Reading an antibody interface with a fungal GATA-type protein

The starting design is an antibody Fv, a heavy and a light variable domain, set against a GATA-type domain-containing protein from Pleosporales. Its heavy loops cover a helix of the target and the neighbouring strands, while its light loops meet a lysine-rich stretch. Every structure and binding change here comes from a computational model of the interface, and none is measured.

Target sequence: MASESHQHSKEPSNPNASESPFKVTMQYDPQGEWTLHRLESATSFGCGQCNKQKKAKLVATRHGQWDDLCCNGCYGLLLSKGK

Starting design: VH: QVQLVQSGAEVKKPGSSVKVSCKASGGSIRSYYISWVRQAPGQGLEWMGWILSIIGAANYAQKFQGRVIITADESSNTAYMELNSLKSEDTAVYYCAKMELLESGGSGSMSLLLPTIWGQGTMVTVSS VL: DIVLTQTPLSLPVSLGDQASISCRSSQSVDPSLDNDFVHWYLQKPGQSPKLLIYKISNRYSGVPDRFSGSGSGTDFTLKISRVEAEDLGVYFCSQQLDDDYRTFGAGTKLELK

The predicted pose of the binder on its target:
Amino acid sequence: MASESHQHSKEPSNPNASESPFKVTMQYDPQGEWTLHRLESATSFGCGQCNKQKKAKLVATRHGQWDDLCCNGCYGLLLSKGK
Amino acid sequence: QVQLVQSGAEVKKPGSSVKVSCKASGGSIRSYYISWVRQAPGQGLEWMGWILSIIGAANYAQKFQGRVIITADESSNTAYMELNSLKSEDTAVYYCAKMELLESGGSGSMSLLLPTIWGQGTMVTVSS
Amino acid sequence: DIVLTQTPLSLPVSLGDQASISCRSSQSVDPSLDNDFVHWYLQKPGQSPKLLIYKISNRYSGVPDRFSGSGSGTDFTLKISRVEAEDLGVYFCSQQLDDDYRTFGAGTKLELK
């Protein structure tokens, strides 16, 4: 679990990270428990923080897990509270 | 409370670059989403891109991809927009705006990012 | 590539008139998504744009209740029940699609007749 096999993206920095169900083109440095990812294309998902459906290219994972996703807006709010 | 103050007007020659600054006060730019929008004289608004300063995540409208660089400097509490290879059609007022997370759908959740606090604008004139 | 077509481009009014501004999108709003909506901005003369209505019908803080928004699919409307002098300026509709994309209509200038 120390690396992901994405051809054009960098390896995950969290060795316990789950495998992404989406094609990730960029992974940003972790901020606390959250890691923001950029997807190759706009993707539909439910945000676990605001409970809304989004179609977006940015999504955050918590503790490297892809089963509880966070939209870009909620990610920004979480950063403003906790840094 | 939060205020955005932009750098002064600039006159540039075609082929050159311009870098507009957007200094925040009343809060730290670190966790702000700052967007950039331009308006050619007598014309409508055109979205250019945005940045989330804390991680350096910059996103650009496709029209500007490759010509625009949006950055932020936490130590000076300032965001920047640099536009390269200027042409006369780049003559416009350039605005920065802080995006706010607004209530989405009456549930009390804050999930919709929209520009709500705007800088005063910076006129950039590109002429020979 | 979403095109927003505003009509009219110029709307001359007398103070106290009702005003109605239309925005048509080339791509239907998907109501199942929270980030595919139409918004309205007002730019008064010599000022920066300001958010007026977000998510079709929600008034931003400080916006008077004489402003209302409505619509679905491709057709959206901003109404002003009684125009006041401070309402004069250019109104823009806007649609976002994802994190990278926002587009604006060409604007409707609300001006005294």

Numbering runs sequentially along each chain. Heavy Tyr33 sits against the target helix at Asn72 and Gly76, and heavy CDR-H2 reaches target Tyr28, Leu58, Tyr75 and Leu79. Light Asp34 and Asp100 form salt bridges with target Lys54, Arg38 and Lys57. Each step is compared with the reference, the best design so far.

1. Q: Heavy Leu52 rests against target Tyr75, and light Asp99 touches target Ala56 and Leu58 and hydrogen-bonds to the backbone of Lys57 and Leu58. With heavy L52W and light D99N, would the binder be predicted to hold more firmly?

A: No, far less firmly. The model finds no reliable placement, so there are no new contacts to read. Tryptophan may crowd the helix, or the lost charge may matter beside the target's lysines.

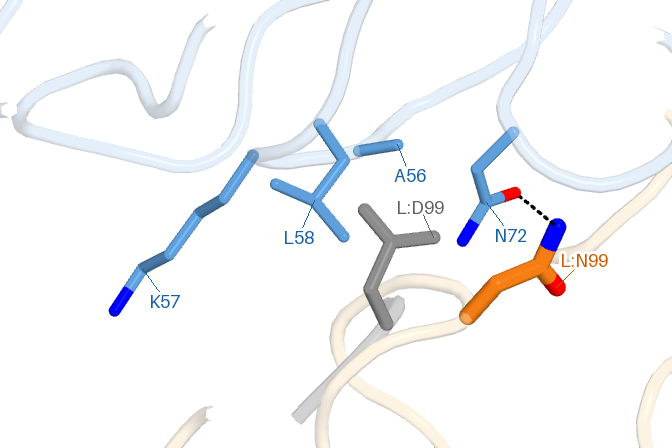
Light D99N near target Ala56, Lys57, Leu58 and Asn72, with the old side chain gray, the new one orange and the target blue. Here and below, any dashes link polar atoms that lie close in one sampled model; the text goes by what most predictions agree on, which may be fewer bonds.

2. Q: Heavy Ile55 touches target Tyr28, Gln31, Leu36 and Tyr75, while heavy Leu114 has no lasting contact. Does the variant with heavy I55V and L114V lose predicted affinity?

A: No, it gains affinity and becomes the reference. Val55 keeps only target Tyr28 and Gln31, and Val114 stays clear. Heavy Tyr33 gains a hydrogen bond to target Gly73 and heavy Ala58 one to target Arg38, though light Asp99 loses its backbone partners. A smaller side chain may let the heavy loops settle better, but neither substitution is isolated.

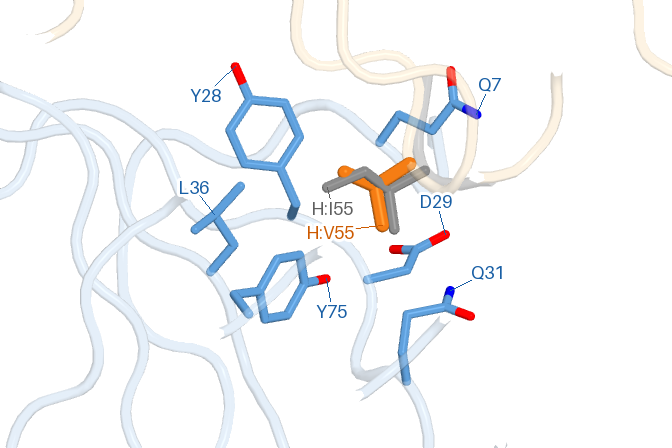
Heavy I55V among target Tyr28, Gln31, Leu36 and Tyr75.

3. Q: Heavy Ser111 touches target Cys50 and bonds through its backbone to Lys54, and light Ser32 grazes target Gln53. Do heavy S111A and light S32T reduce predicted binding?

A: Yes, they reduce it. Ala111 lies against target Gly73 instead, Thr32 still grazes Gln53, and light Asp98 and Asp99 lose contact with target Ala42 and Ala56. The contacts do not single out a cause.

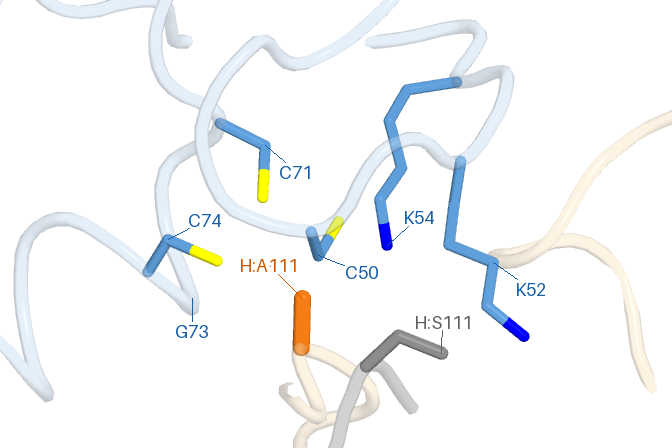
Heavy S111A near target Cys50, Lys54 and Gly73.

4. Q: Light Leu33 touches target Gln53 and Lys55, light Asp34 forms a salt bridge with target Lys54, and light Asp99 touches target Ala56. With light L33Y, D34Q and D99N, is modelled binding tightened or loosened?

A: Greatly loosened, by the look of it. Tyr33 lies along target Lys54 and Lys55, and Asn99 bonds to target Asn72. Gln34 keeps a backbone bond to target Gln53 but cannot form the salt bridge. Removing two negative charges beside a run of lysines is a plausible cause.

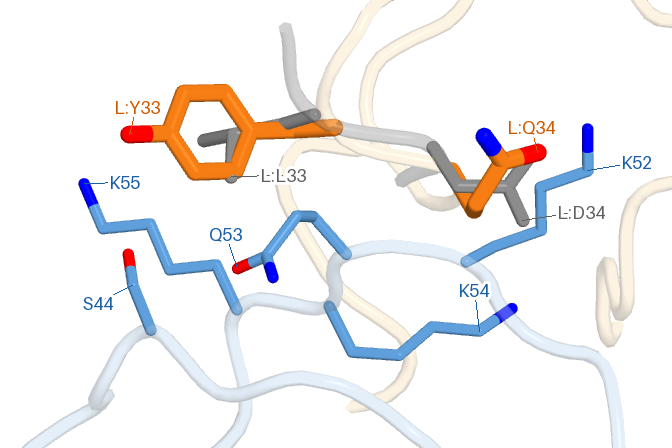
Light L33Y and D34Q beside target Lys52, Gln53, Lys54 and Lys55.

5. Q: Heavy Tyr33 bonds to the backbone of target Asn72, Gly73 and Gly76, heavy Ser111 meets target Cys50 and Lys54, and light Asp100 now only brushes target Arg38 and Lys57. How do heavy Y33M and S111W with light D100Q look for predicted binding?

A: Unremarkable, with binding about unchanged, so the reference stays. Met33 only skims the helix, Trp111 keeps the bond to target Lys54 and reaches Leu77, and Gln100 lies against target Lys57. New packing may offset the lost hydrogen bonds.

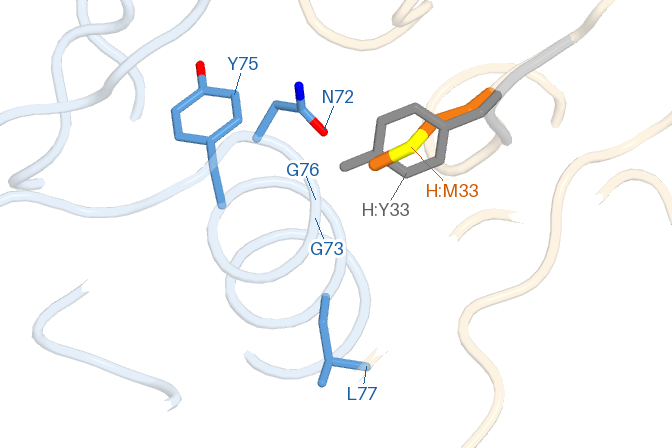
Heavy Y33M facing target Asn72, Gly73 and Gly76.

6. Q: Heavy Ala57 sits against target Tyr28, and light Asp34 pairs with target Lys54. Would heavy A57K and light D34N give a firmer predicted hold?

A: No, a far weaker one, and the model cannot place the binder with confidence. Lysine may be too long for alanine's spot, and asparagine keeps aspartate's shape without its charge. Both changes also make the binder more positive against a basic surface.

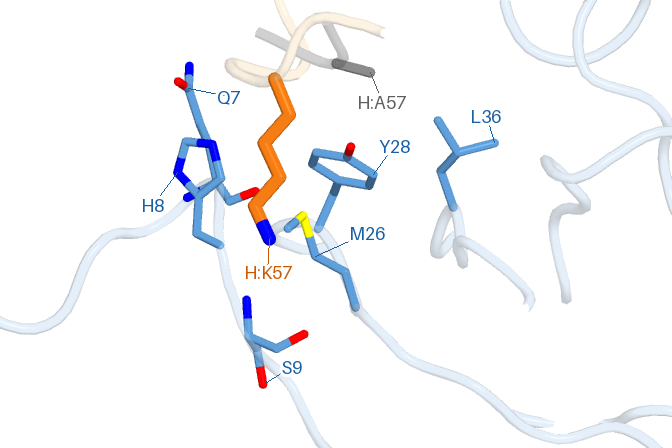
Heavy A57K, laid onto the earlier design's pose, near target Met26, Tyr28 and Leu36.

7. Q: Heavy Ser31 touches target Ser80, while light Leu33 and Asp34 cover target Lys52 through Lys55. Does the variant with heavy S31D and light L33G and D34Y lose predicted affinity?

A: Yes, a great deal, and the binder moves on the target. Asp31 still touches target Ser80, but Gly33 loses contact and Tyr34 only brushes target Lys55. A new salt bridge from light Asp98 to target Lys57 seemingly cannot make up for the lost CDR-L1 grip.

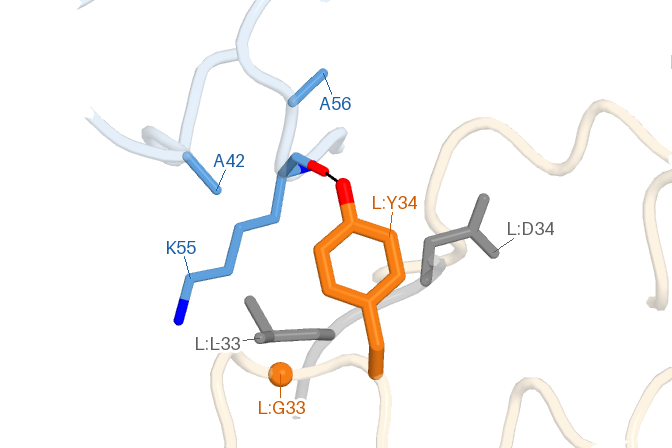
Light D34Y and L33G near target Ala42, Lys55 and Ala56, with the old binder laid onto the new pose.

8. Q: Heavy Ser31 touches target Ser80, and the backbone of heavy Ala58 bonds to target Arg38. Do heavy S31K and A58I reduce predicted binding?

A: Yes, they reduce it. Lys31 reaches the backbone of target Lys83, but Ile58 loses the Arg38 bond, and heavy Tyr33 loses its bonds to target Gly73 and Gly76. The larger side chains may disturb how the heavy loops sit.

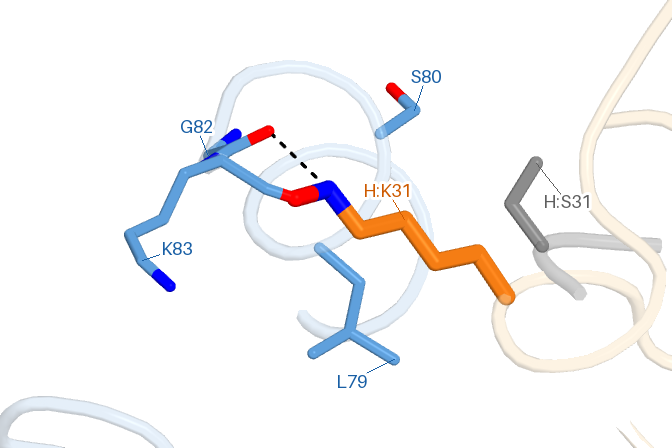
Heavy S31K near target Leu79, Ser80 and Lys83.

9. Q: Heavy Val55 touches target Tyr28 and Gln31, and light Asp100 brushes target Arg38 and Lys57. With heavy V55L and light D100N, is modelled binding tightened or loosened?

A: Much loosened, it appears. Leu55 reaches target Leu36 and Tyr75, as isoleucine did, and heavy Tyr33 loses its bond to target Gly73. Asn100 hardly meets target Lys57, and light Lys55 ends up near the like-charged target Lys52. Since light position 100 loses its charge in step 5 without apparent cost, extra bulk at heavy 55 is the likelier suspect.

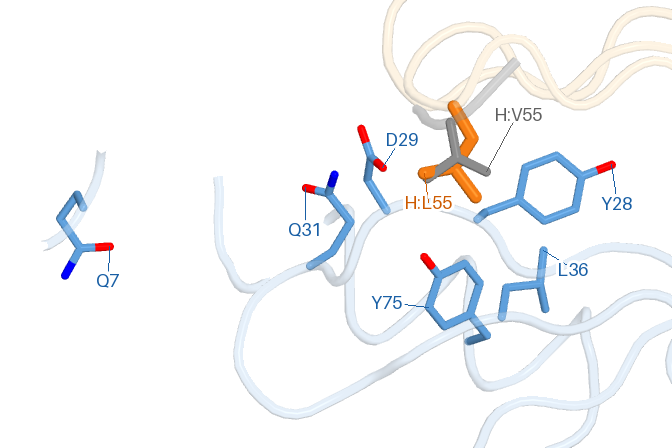
Heavy V55L among target Tyr28, Gln31, Leu36 and Tyr75.

10. Q: Heavy Ser111 meets target Cys50 and Lys54, and light Asp100 lies at the edge of target Arg38 and Lys57. How do heavy S111G and light D100I look for predicted binding?

A: Much as before, and the reference stays. Gly111 only grazes target Lys54, while Ile100 rests against target Lys57 and Leu58, and light Asp99 regains its bonds to their backbone. Gains and losses may cancel, and neither original side chain looks essential.

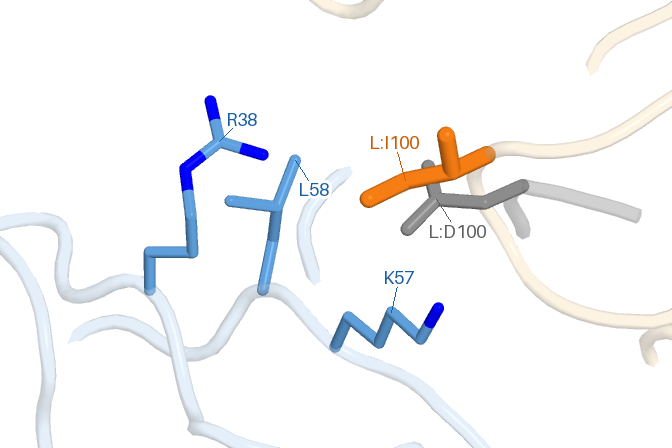
Light D100I beside target Arg38, Lys57 and Leu58.

11. Q: Heavy Ser104 and Met110 make no lasting contact, and light Leu97 grazes target Lys55. With heavy S104D and M110L and light L97H, would the predicted hold be firmer?

A: Yes, firmer, and this becomes the reference. The new residues touch no more than the old ones, but heavy Ser111 gains target Lys52, light Leu33 gains target Lys54, and light Asp99 gains a backbone bond to target Lys55. The effect looks indirect, perhaps through loop shape or added negative charge.

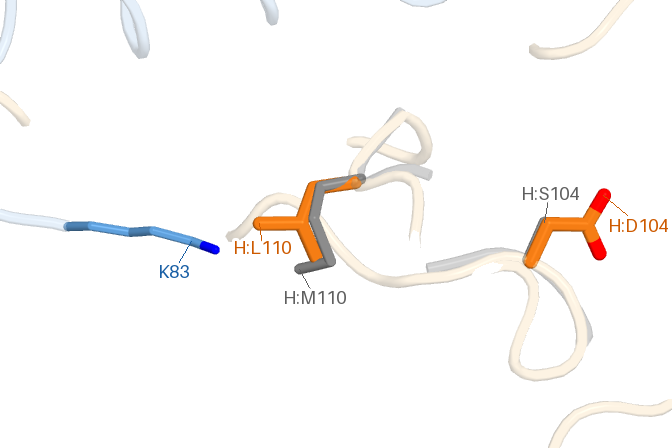
Heavy M110L and S104D, with target Lys83.

12. Q: Heavy Tyr33 bonds to the target helix, heavy Asn59 bonds to target Arg38, and light Ser32 grazes target Gln53. Does the variant with heavy Y33F and N59S and light S32A lose predicted affinity?

A: No, affinity is roughly preserved, and the reference stays. Phe33 lies over target Asn72, Gly73 and Gly76, Ser59 keeps the Arg38 bond, and Ala32 still grazes Gln53. As in step 5, the tyrosine hydroxyl seems dispensable.

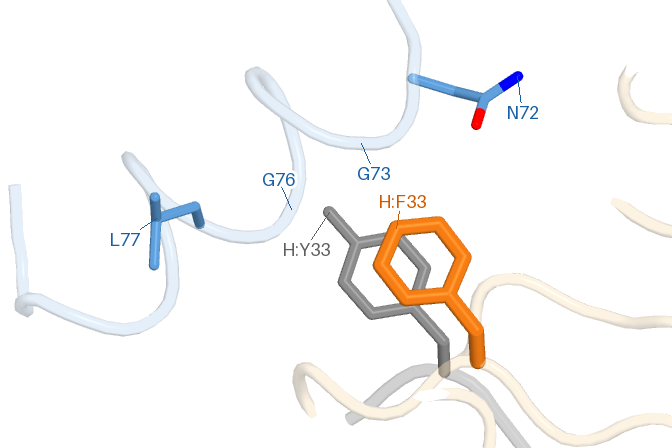
Heavy Y33F over target Asn72, Gly73 and Gly76.

13. Q: Light Asp34 pairs with target Lys54, and light Asp99 now touches target Ala56 and bonds to Lys55, Lys57, Leu58 and Asn72. Do light D34G and D99M reduce predicted binding?

A: Yes, severely, leaving no trustworthy pose. Neither glycine nor methionine can supply a carboxylate, so the binder probably loses its anchoring on the lysine-rich stretch.

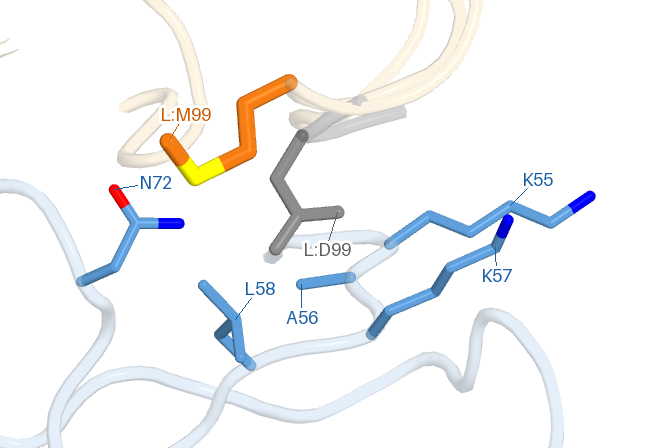
Light D99M, laid onto the earlier design's pose, near target Lys55, Ala56, Lys57, Leu58 and Asn72.

14. Q: Heavy Ser31 now only brushes target Ser80, heavy Asn59 bonds to target Arg38, and heavy Leu110 stays clear. With heavy S31T, N59R and L110F, is modelled binding tightened or loosened?

A: Sharply loosened, it seems, with the binder repositioned. Thr31 grazes target Leu79 and Phe110 reaches target Leu77. Arg59 forms a salt bridge with target Glu4 but sits close to Arg38, and heavy Ala58 loses its bond there. Repulsion between the arginines may contribute.

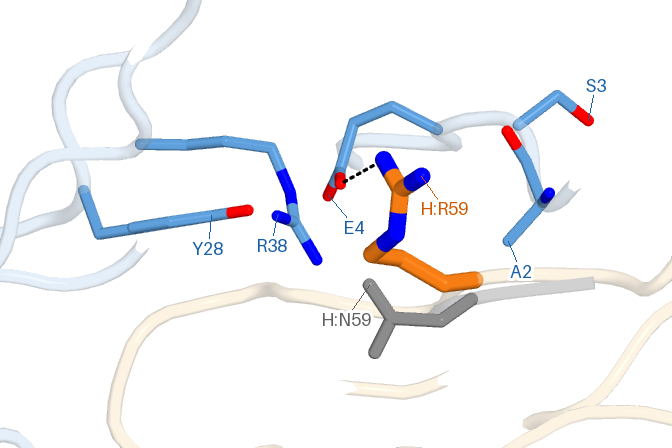
Heavy N59R near target Ala2, Ser3, Glu4 and Arg38, with the old binder laid onto the new pose.

15. Q: Heavy Ala58 bonds through its backbone to target Arg38, and heavy Leu112 has no lasting contact. How do heavy A58I and L112P look for predicted binding?

A: Poor; binding deteriorates greatly and the binder sits differently. Ile58 keeps the bond this time, but heavy Asn59 loses its own to target Arg38. Pro112 stays off the target, though its rigid backbone could reshape CDR-H3. Either substitution may be responsible.

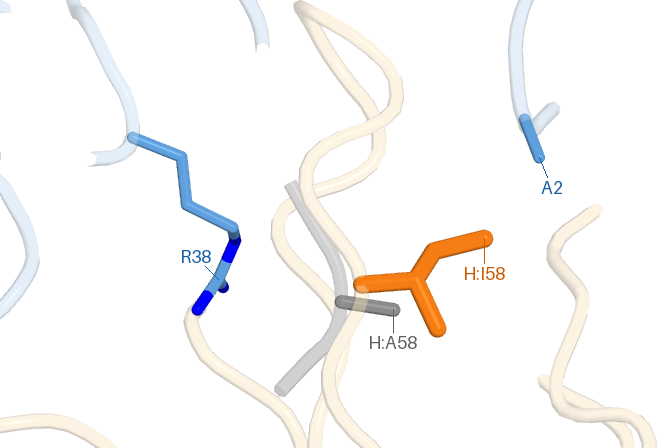
Heavy A58I near target Ala2 and Arg38.

16. Q: Heavy Ser31 brushes target Ser80, and heavy Pro115 lies away from the target. Would heavy S31K and P115L give a firmer predicted hold?

A: No, a much weaker one. Lys31 rests against target Ser80 and Leu115 stays clear, while heavy Arg30 loses its bond to target Gln31 and light Asp99 its bond to target Lys57. Proline may be bracing CDR-H3, although Lys31 also features in the decline at step 8.

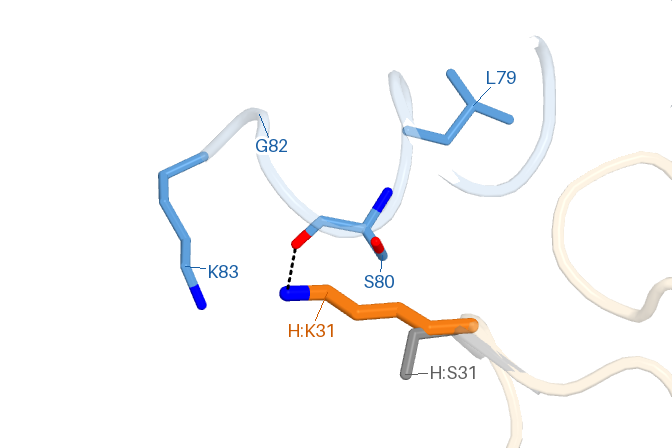
Heavy S31K near target Leu79, Ser80 and Lys83, with the old binder laid onto the new pose.

17. Q: Heavy Ser31 again starts at the edge of target Ser80, with heavy Pro115 out of contact. Does the variant with heavy S31N and P115A lose predicted affinity?

A: Yes, heavily. Asn31 touches target Leu79 and Ser80 and bonds to the Leu79 backbone, and Ala115 stays clear. Heavy Arg30 and Tyr33 lose bonds to target Gln31, Gly73 and Gly76. A larger residue at 31 and the loss of proline both remain plausible causes.

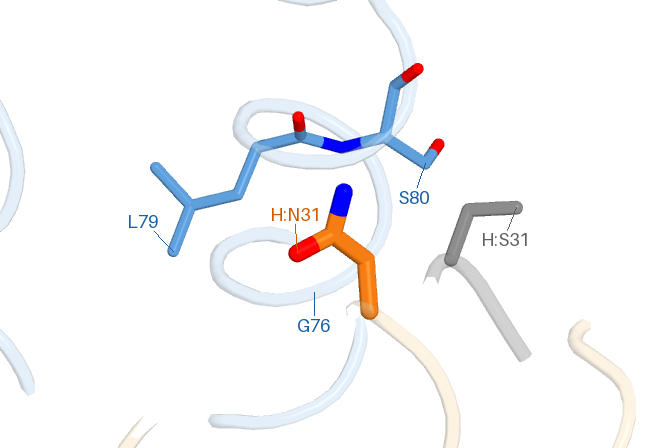
Heavy S31N near target Gly76, Leu79 and Ser80.

The best design is the reference from step 11, carrying heavy I55V, S104D, M110L and L114V and light L97H. Its modelled interface is confident, and it is predicted to bind far better than the start.

Final design: VH: QVQLVQSGAEVKKPGSSVKVSCKASGGSIRSYYISWVRQAPGQGLEWMGWILSIVGAANYAQKFQGRVIITADESSNTAYMELNSLKSEDTAVYYCAKMELLEDGGSGSLSLLVPTIWGQGTMVTVSS VL: DIVLTQTPLSLPVSLGDQASISCRSSQSVDPSLDNDFVHWYLQKPGQSPKLLIYKISNRYSGVPDRFSGSGSGTDFTLKISRVEAEDLGVYFCSQQHDDDYRTFGAGTKLELK

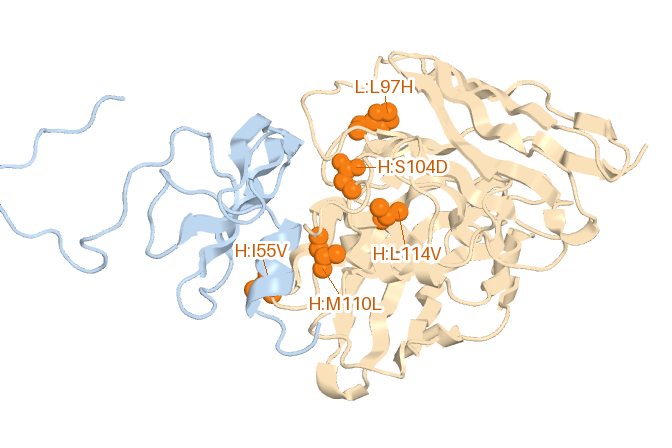
The whole final complex, with the target pale blue, the binder pale orange and the side chains that differ from the start as orange spheres.

What does this target want from a binder? The predictions favor aspartates at light 34 and 99, facing the target's stretch from Lys52 to Leu58. Every variant replacing either is predicted to be far worse, though always alongside other substitutions. They also favor hydrophobic cover from heavy Trp50, Leu52, Ile54 and Leu101 over target Leu58 and the helix, compact heavy Val55 and Ala57 by target Tyr28, and a small neutral hydrogen-bonding residue at heavy 59 for target Arg38.

Heavy 33 seems to accept tyrosine, phenylalanine or methionine, and heavy 111 and light 100 allow some variety. The predictions favor keeping heavy Ser31, Ala58 and Pro115, and avoiding added positive charge, extra bulk in CDR-H2 and proline changes in CDR-H3, even where a substitution brings new contacts of its own.